Student: The target is a polyhydroxyalkanoic acid system family protein from the Terrabacteria group, possibly just one domain. Its sequence is: MPKSTVTVPHTLGKEEALNRLTGLLSQAKAQYGDRITDVHENWTESGGTFSFKAMNFTICGSLDVTDTDVEINGEYPWAAKPFQGTIEATLRERAERLLA

The binder is an antibody Fv, numbered sequentially along each chain, and starts as: VH: QVQLKQSDAELVKPGASVKISCKASGYTSTSYSIHWVKQKPEQGLDWIGYISLSKGTTKYNEKFKDKVTLTADKSSSTASMHLNSLTSEDSAVYFCKRVLLGPHYWGQGTTLTVSS VL: DILMTQSHKFMSTSVGDRVSITCKASQDVVGGLAWYQQKPGRSPKVLIYSAALRHTGVPDRFTGSGSGTDFTLTISNVQSEDLTDYFCQQNFGGQATFGVGTKLELK

What is the site like?

Tutor: It is mostly helical, covering target residues from K14 to A30 and around R97 and L98, with W43 to E45 and D67 alongside. Every structure and binding effect here comes from computational prediction, not measurement. Each step mutates the template, meaning the best design so far.

Student: Are heavy S33H and light V30R together expected to enhance or reduce affinity?

Tutor: They are expected to reduce it sharply. In the template, heavy S33 makes a backbone hydrogen bond to target E15, and light V30 rests against target L98. The variant cannot be placed reliably. Both side chains grow and might crowd the interface, but neither can be singled out.

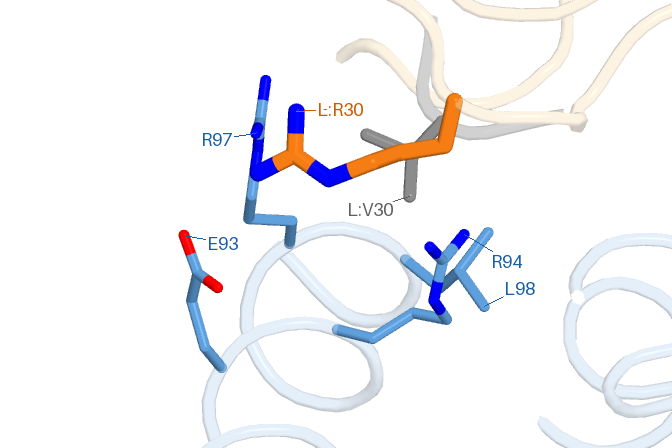
Light V30R overlaid on the template's pose near target R94, R97 and L98, with the old side chain gray, the new orange and the target's residues blue. Here and below, any dashes link polar atoms that lie close in one sampled model; a bond that most other predictions lack is treated as absent in the text.

Student: Tell me whether heavy S52K with light S50I affects binding.

Tutor: It seems to: predicted binding weakens greatly, leaving no trustworthy pose. Heavy S52 only grazes target L12 and G13, while light S50 hydrogen-bonds to the target's T22 backbone and lies against Q27. Isoleucine lacks serine's hydroxyl, which may contribute.

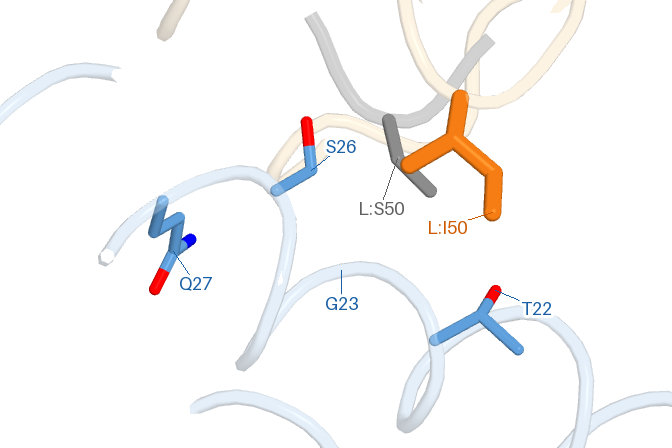
Light S50I with target T22, G23, S26 and Q27.

Student: Describe the change in predicted affinity from heavy Y50N with light V30I.

Tutor: Predicted affinity falls steeply, and placement is uncertain. Heavy Y50 hydrogen-bonds to the target's L12 backbone and leans on E16; asparagine is probably too short for both jobs. Enlarging light V30 beside target L98 could also matter.

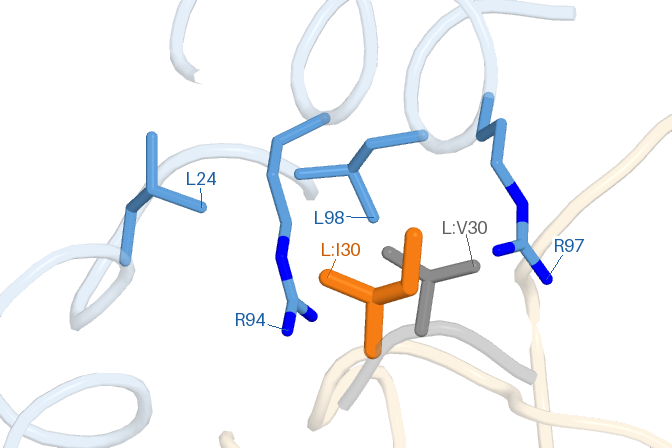
Light V30I with target L24, R94, R97 and L98.

Student: Verdict on heavy K55Q?

Tutor: Neutral in the prediction, so the template stays. Lysine and glutamine both lie against target D67, suggesting that the positive charge adds little in this pose.

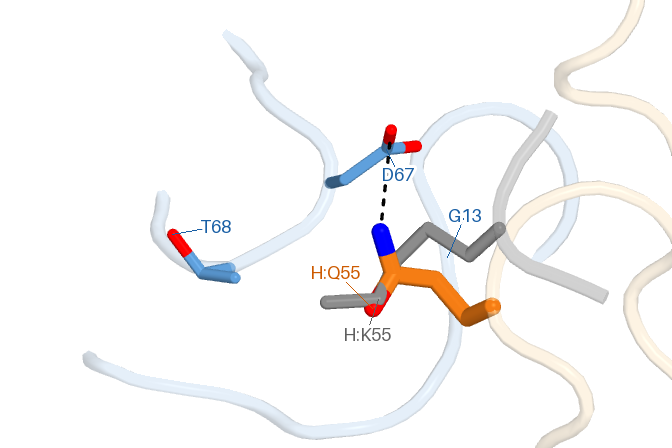
Heavy K55Q with target G13, D67 and T68.

Student: Does heavy Y50W reduce affinity?

Tutor: Yes, it is predicted to, and no dependable pose emerges. Tryptophan is still aromatic, but it is bulkier and lacks the hydroxyl that reaches the target's L12 backbone. A ring alone appears insufficient.

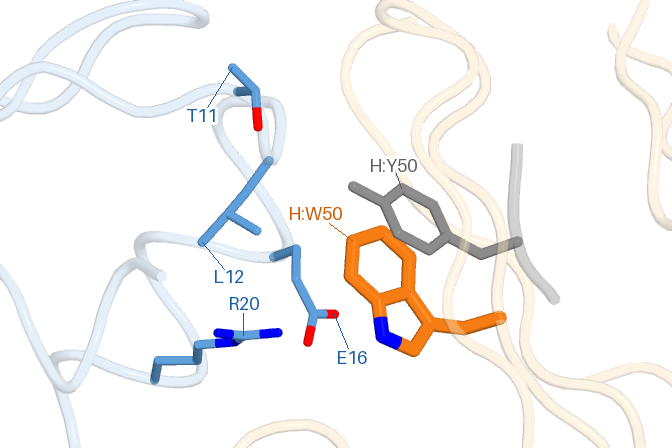
Heavy Y50W with target T11, L12, E16 and R20.

Student: How would light G32L change engagement with the target?

Tutor: It strengthens modelled engagement and enters the template. Glycine has no consistent contact, whereas leucine nestles against target R20 and L98, plausibly covering their hydrocarbon surfaces.

The binder also shifts. Heavy S33 gains another hydrogen bond to target E15, heavy K55 a salt bridge to target D67, and light V30 a backbone hydrogen bond to target Q27. In exchange, heavy H35 loses its hydrogen bond to target E16, and heavy Y50 loses both its contacts.

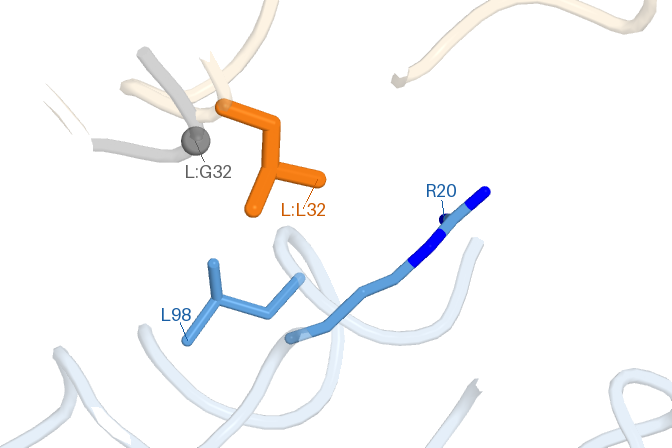
Light G32L with target R20 and L98.

Student: Should heavy Y32N, heavy G102Y and light F92N enhance or reduce affinity?

Tutor: A large reduction is expected. Heavy Y32 sits against target E15 and E45, while asparagine only skims E15. Light F92's backbone hydrogen bond to target R20 and packing with R20 and A100 give way to a faint touch on R97. Heavy Y102 merely brushes target E41 and W43.

The pose moves, restoring the heavy H35 and Y50 contacts but breaking both bonds from heavy S33 to target E15. Lost aromatic packing may be part of the cost.

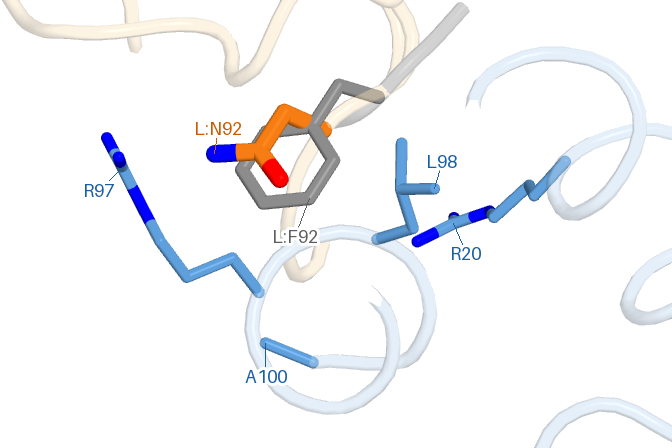
Light F92N with target R20, R97, L98 and A100.

Student: Tell me whether heavy G102F alone affects binding.

Tutor: It seems to: computed binding weakens. Glycine lightly touches target N19 and T22, phenylalanine finds no lasting partner, and neighbouring heavy L101 loses its backbone hydrogen bond to target N19. Glycine may permit the loop shape that bond needs.

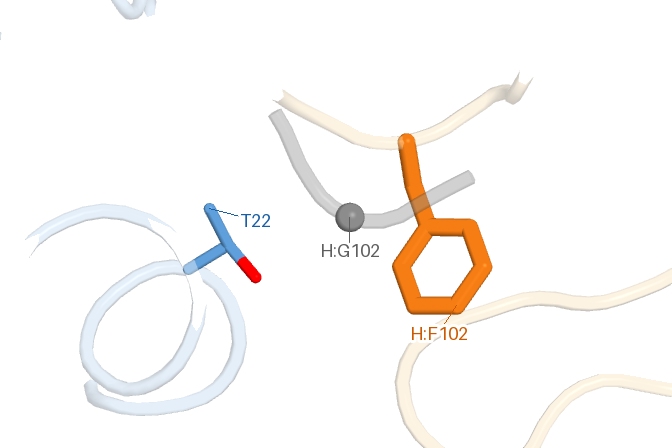
Heavy G102F with target T22.

Student: What happens to predicted affinity with heavy Y32R, heavy L101S and light L53I?

Tutor: Predicted affinity drops a long way, with no clear pose. Heavy L101 fits against target L18 and T44, and serine probably covers too little of that surface. Heavy Y32's ring also disappears, while light L53 has only marginal contacts to lose. Their effects cannot be separated.

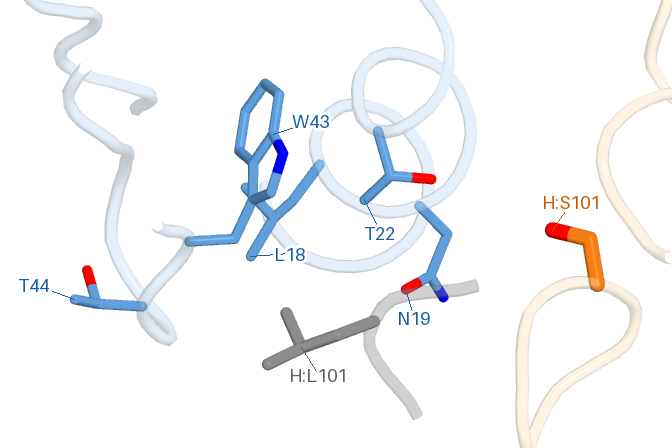
Heavy L101S overlaid on the template's pose, with target L18, N19, W43 and T44.

Student: Verdict on heavy S31D with light A52V?

Tutor: Predicted to be beneficial, so both join the template. Their own contacts don't explain it: heavy 31 goes from grazing target E15 to sitting near the like-charged target D67, and light 52 has no stable contact either way.

The gain may be indirect. Backbone hydrogen bonds form from heavy V99 to target N19 and from light G31 and S50 to target Q27, although light V30 loses its own.

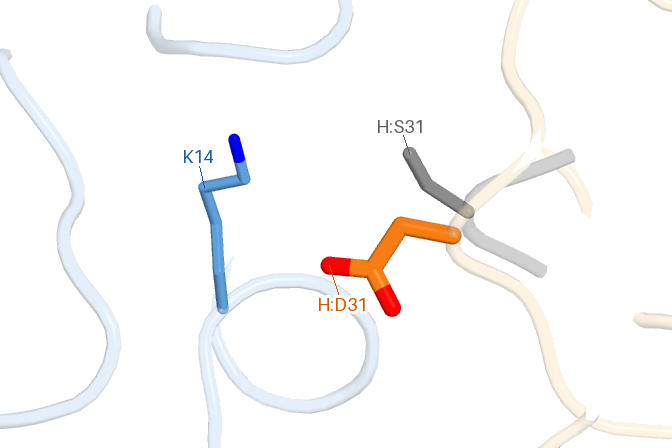
Heavy S31D with target K14.

Student: Do light V30A and light F92L reduce affinity?

Tutor: Yes, predicted affinity declines. Light V30's packing against target R97 and L98 fades with alanine, and light 92 loses its hold on target R20 and A100. Heavy D31, H35 and Y50 gain contacts, but the heavy K55 salt bridge and one heavy S33 hydrogen bond break. The smaller side chains probably fill this patch less well.

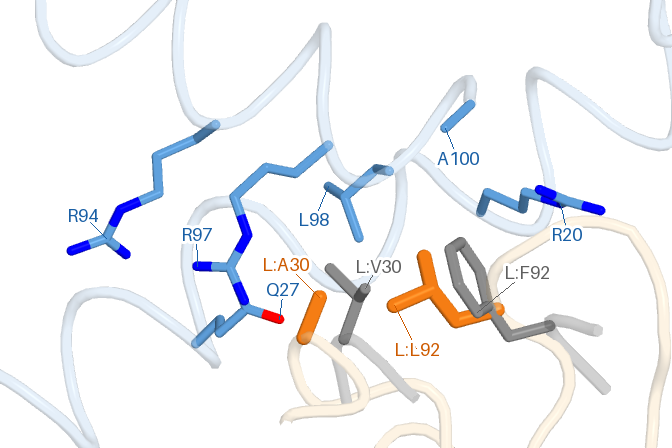
Light V30A and F92L with target R20, Q27, R97, L98 and A100.

Student: How would heavy Y32L, heavy G102D and light V30P change engagement?

Tutor: They greatly weaken modelled engagement, and the pose is unresolved. Heavy Y32 and G102 hardly touch the target in this template, while light V30 meets target R97 and L98. Adding proline or removing glycine could distort the loops.

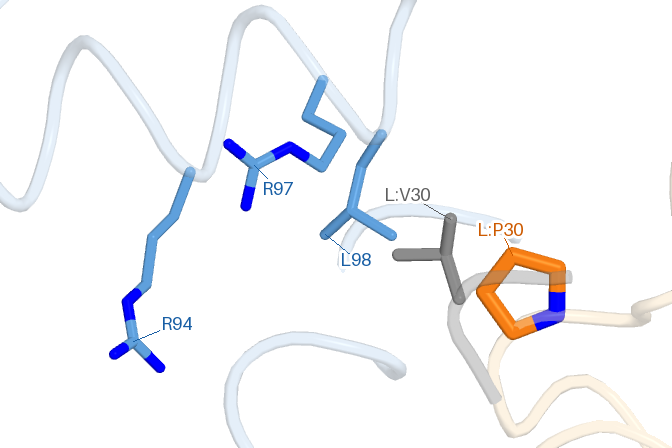
Light V30P with target R94, R97 and L98.

Student: Is heavy L101R with light G31A expected to enhance or reduce affinity?

Tutor: It is expected to reduce it severely. The template has backbone hydrogen bonds from heavy L101 to target N19 and from light G31 to target Q27. Without a credible pose, this step alone cannot show whether either is disturbed.

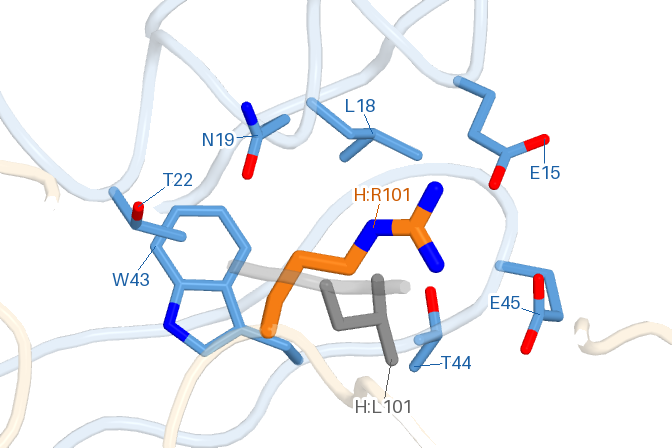
Heavy L101R with target E15, L18, N19, W43 and T44.

Student: Tell me whether heavy D31S, S54D and L101R together affect binding.

Tutor: They don't appear to in the prediction, so the template stays. Heavy S31 again grazes target E15, and heavy 54 still lacks a regular partner. Heavy R101 keeps leucine's contacts and adds target W43, perhaps through its longer reach.

Since arginine is tolerated here, suspicion for the previous step falls on light G31A, though that mutation is not isolated.

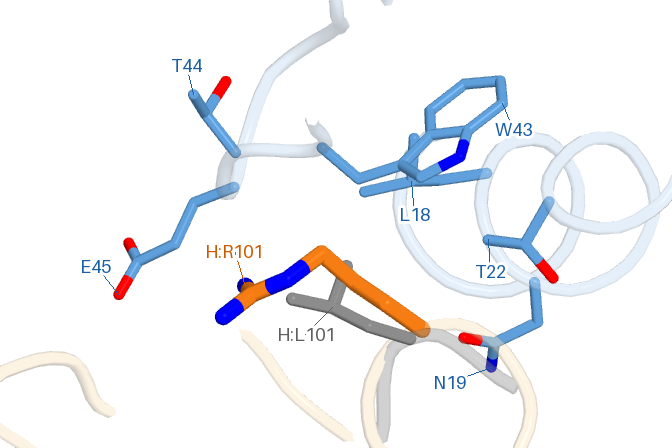
Heavy L101R with target L18, N19, W43 and T44.

Student: Describe the change in predicted affinity from heavy L101R, light L53I and light N91S.

Tutor: Predicted affinity rises, and all three enter the template. Heavy R101 again adds target W43. Light 53 goes from brushing target S26 to resting against it, joined by light V52. Light 91 stays marginal beside target E16 and R20, and heavy V99 loses its backbone bond to target N19. Broader packing may explain the gain, but no single mutation earns the credit.

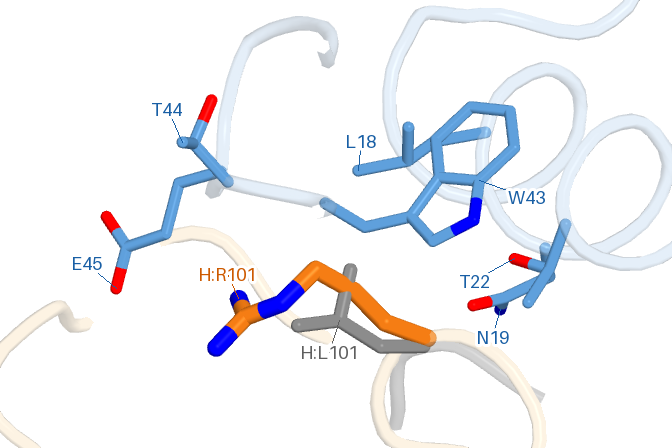
Heavy L101R with target L18, T22, W43 and T44.

Student: Verdict on heavy S52R with light F92Y?

Tutor: Predicted to be neutral, so neither is kept. Heavy 52, previously unengaged, forms a salt bridge with target D67, and heavy V99 regains its bond. Light Y92 keeps the backbone bond to target R20 but loses packing against A100. Gains and losses may cancel.

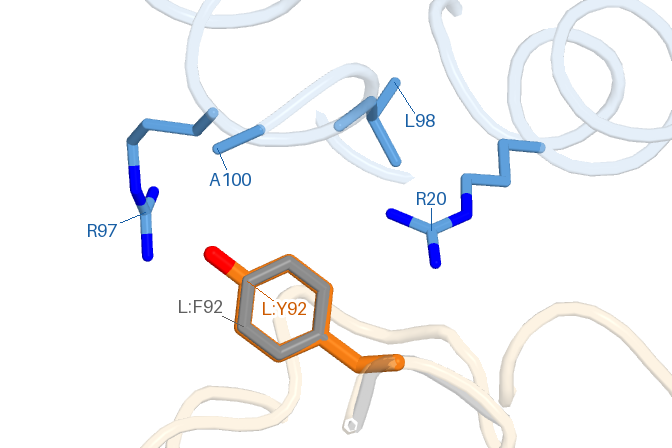
Light F92Y with target R20, R97, L98 and A100.

Student: Which design is best overall?

Tutor: The one carrying heavy S31D and L101R with light G32L, A52V, L53I and N91S. Its predicted binding is far better than the starting design's, with moderate confidence in the interface. Its sequence is: VH: QVQLKQSDAELVKPGASVKISCKASGYTSTDYSIHWVKQKPEQGLDWIGYISLSKGTTKYNEKFKDKVTLTADKSSSTASMHLNSLTSEDSAVYFCKRVLRGPHYWGQGTTLTVSS VL: DILMTQSHKFMSTSVGDRVSITCKASQDVVGLLAWYQQKPGRSPKVLIYSAVIRHTGVPDRFTGSGSGTDFTLTISNVQSEDLTDYFCQQSFGGQATFGVGTKLELK

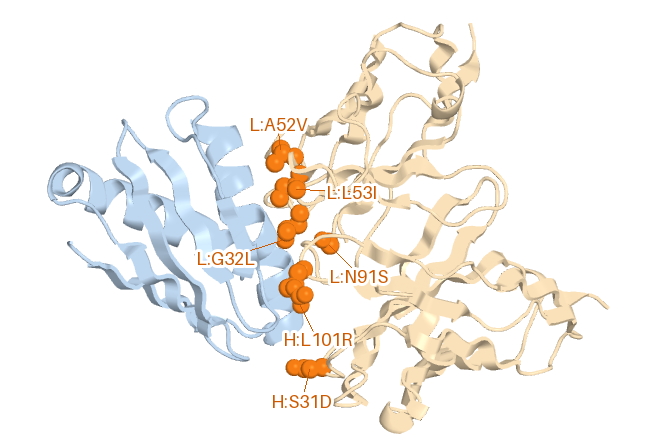
The whole final complex, with the target pale blue, the binder pale orange and side chains that differ from the start as orange spheres.

Student: What does this target want from a binder?

Tutor: The predictions favor hydrophobic light-chain side chains along the helices: L32 against target R20 and L98, V30 against target R97 and L98, F92 against target A100, and V52 and I53 against target S26. Heavy 101 suits leucine or arginine, long enough to cover target L18 and T44, with arginine also reaching W43 in the final pose.

Hydrogen bonds run from small heavy S33 to target E15, and through the backbone from heavy R101 to target N19, light V30 and G31 to target Q27, and light F92 to target R20. The final model also pairs heavy D31, heavy K55 and light D28 with the oppositely charged target K14, D67 and R97, respectively, though an extra salt bridge need not help.

The predictions disfavor an aromatic ring at heavy G102 and, in the starting pose, replacing heavy Y50. Less certainly, because those mutations come in combinations, they argue against shrinking light V30, light F92 or heavy L101, or enlarging light G31, light S50 or heavy S33.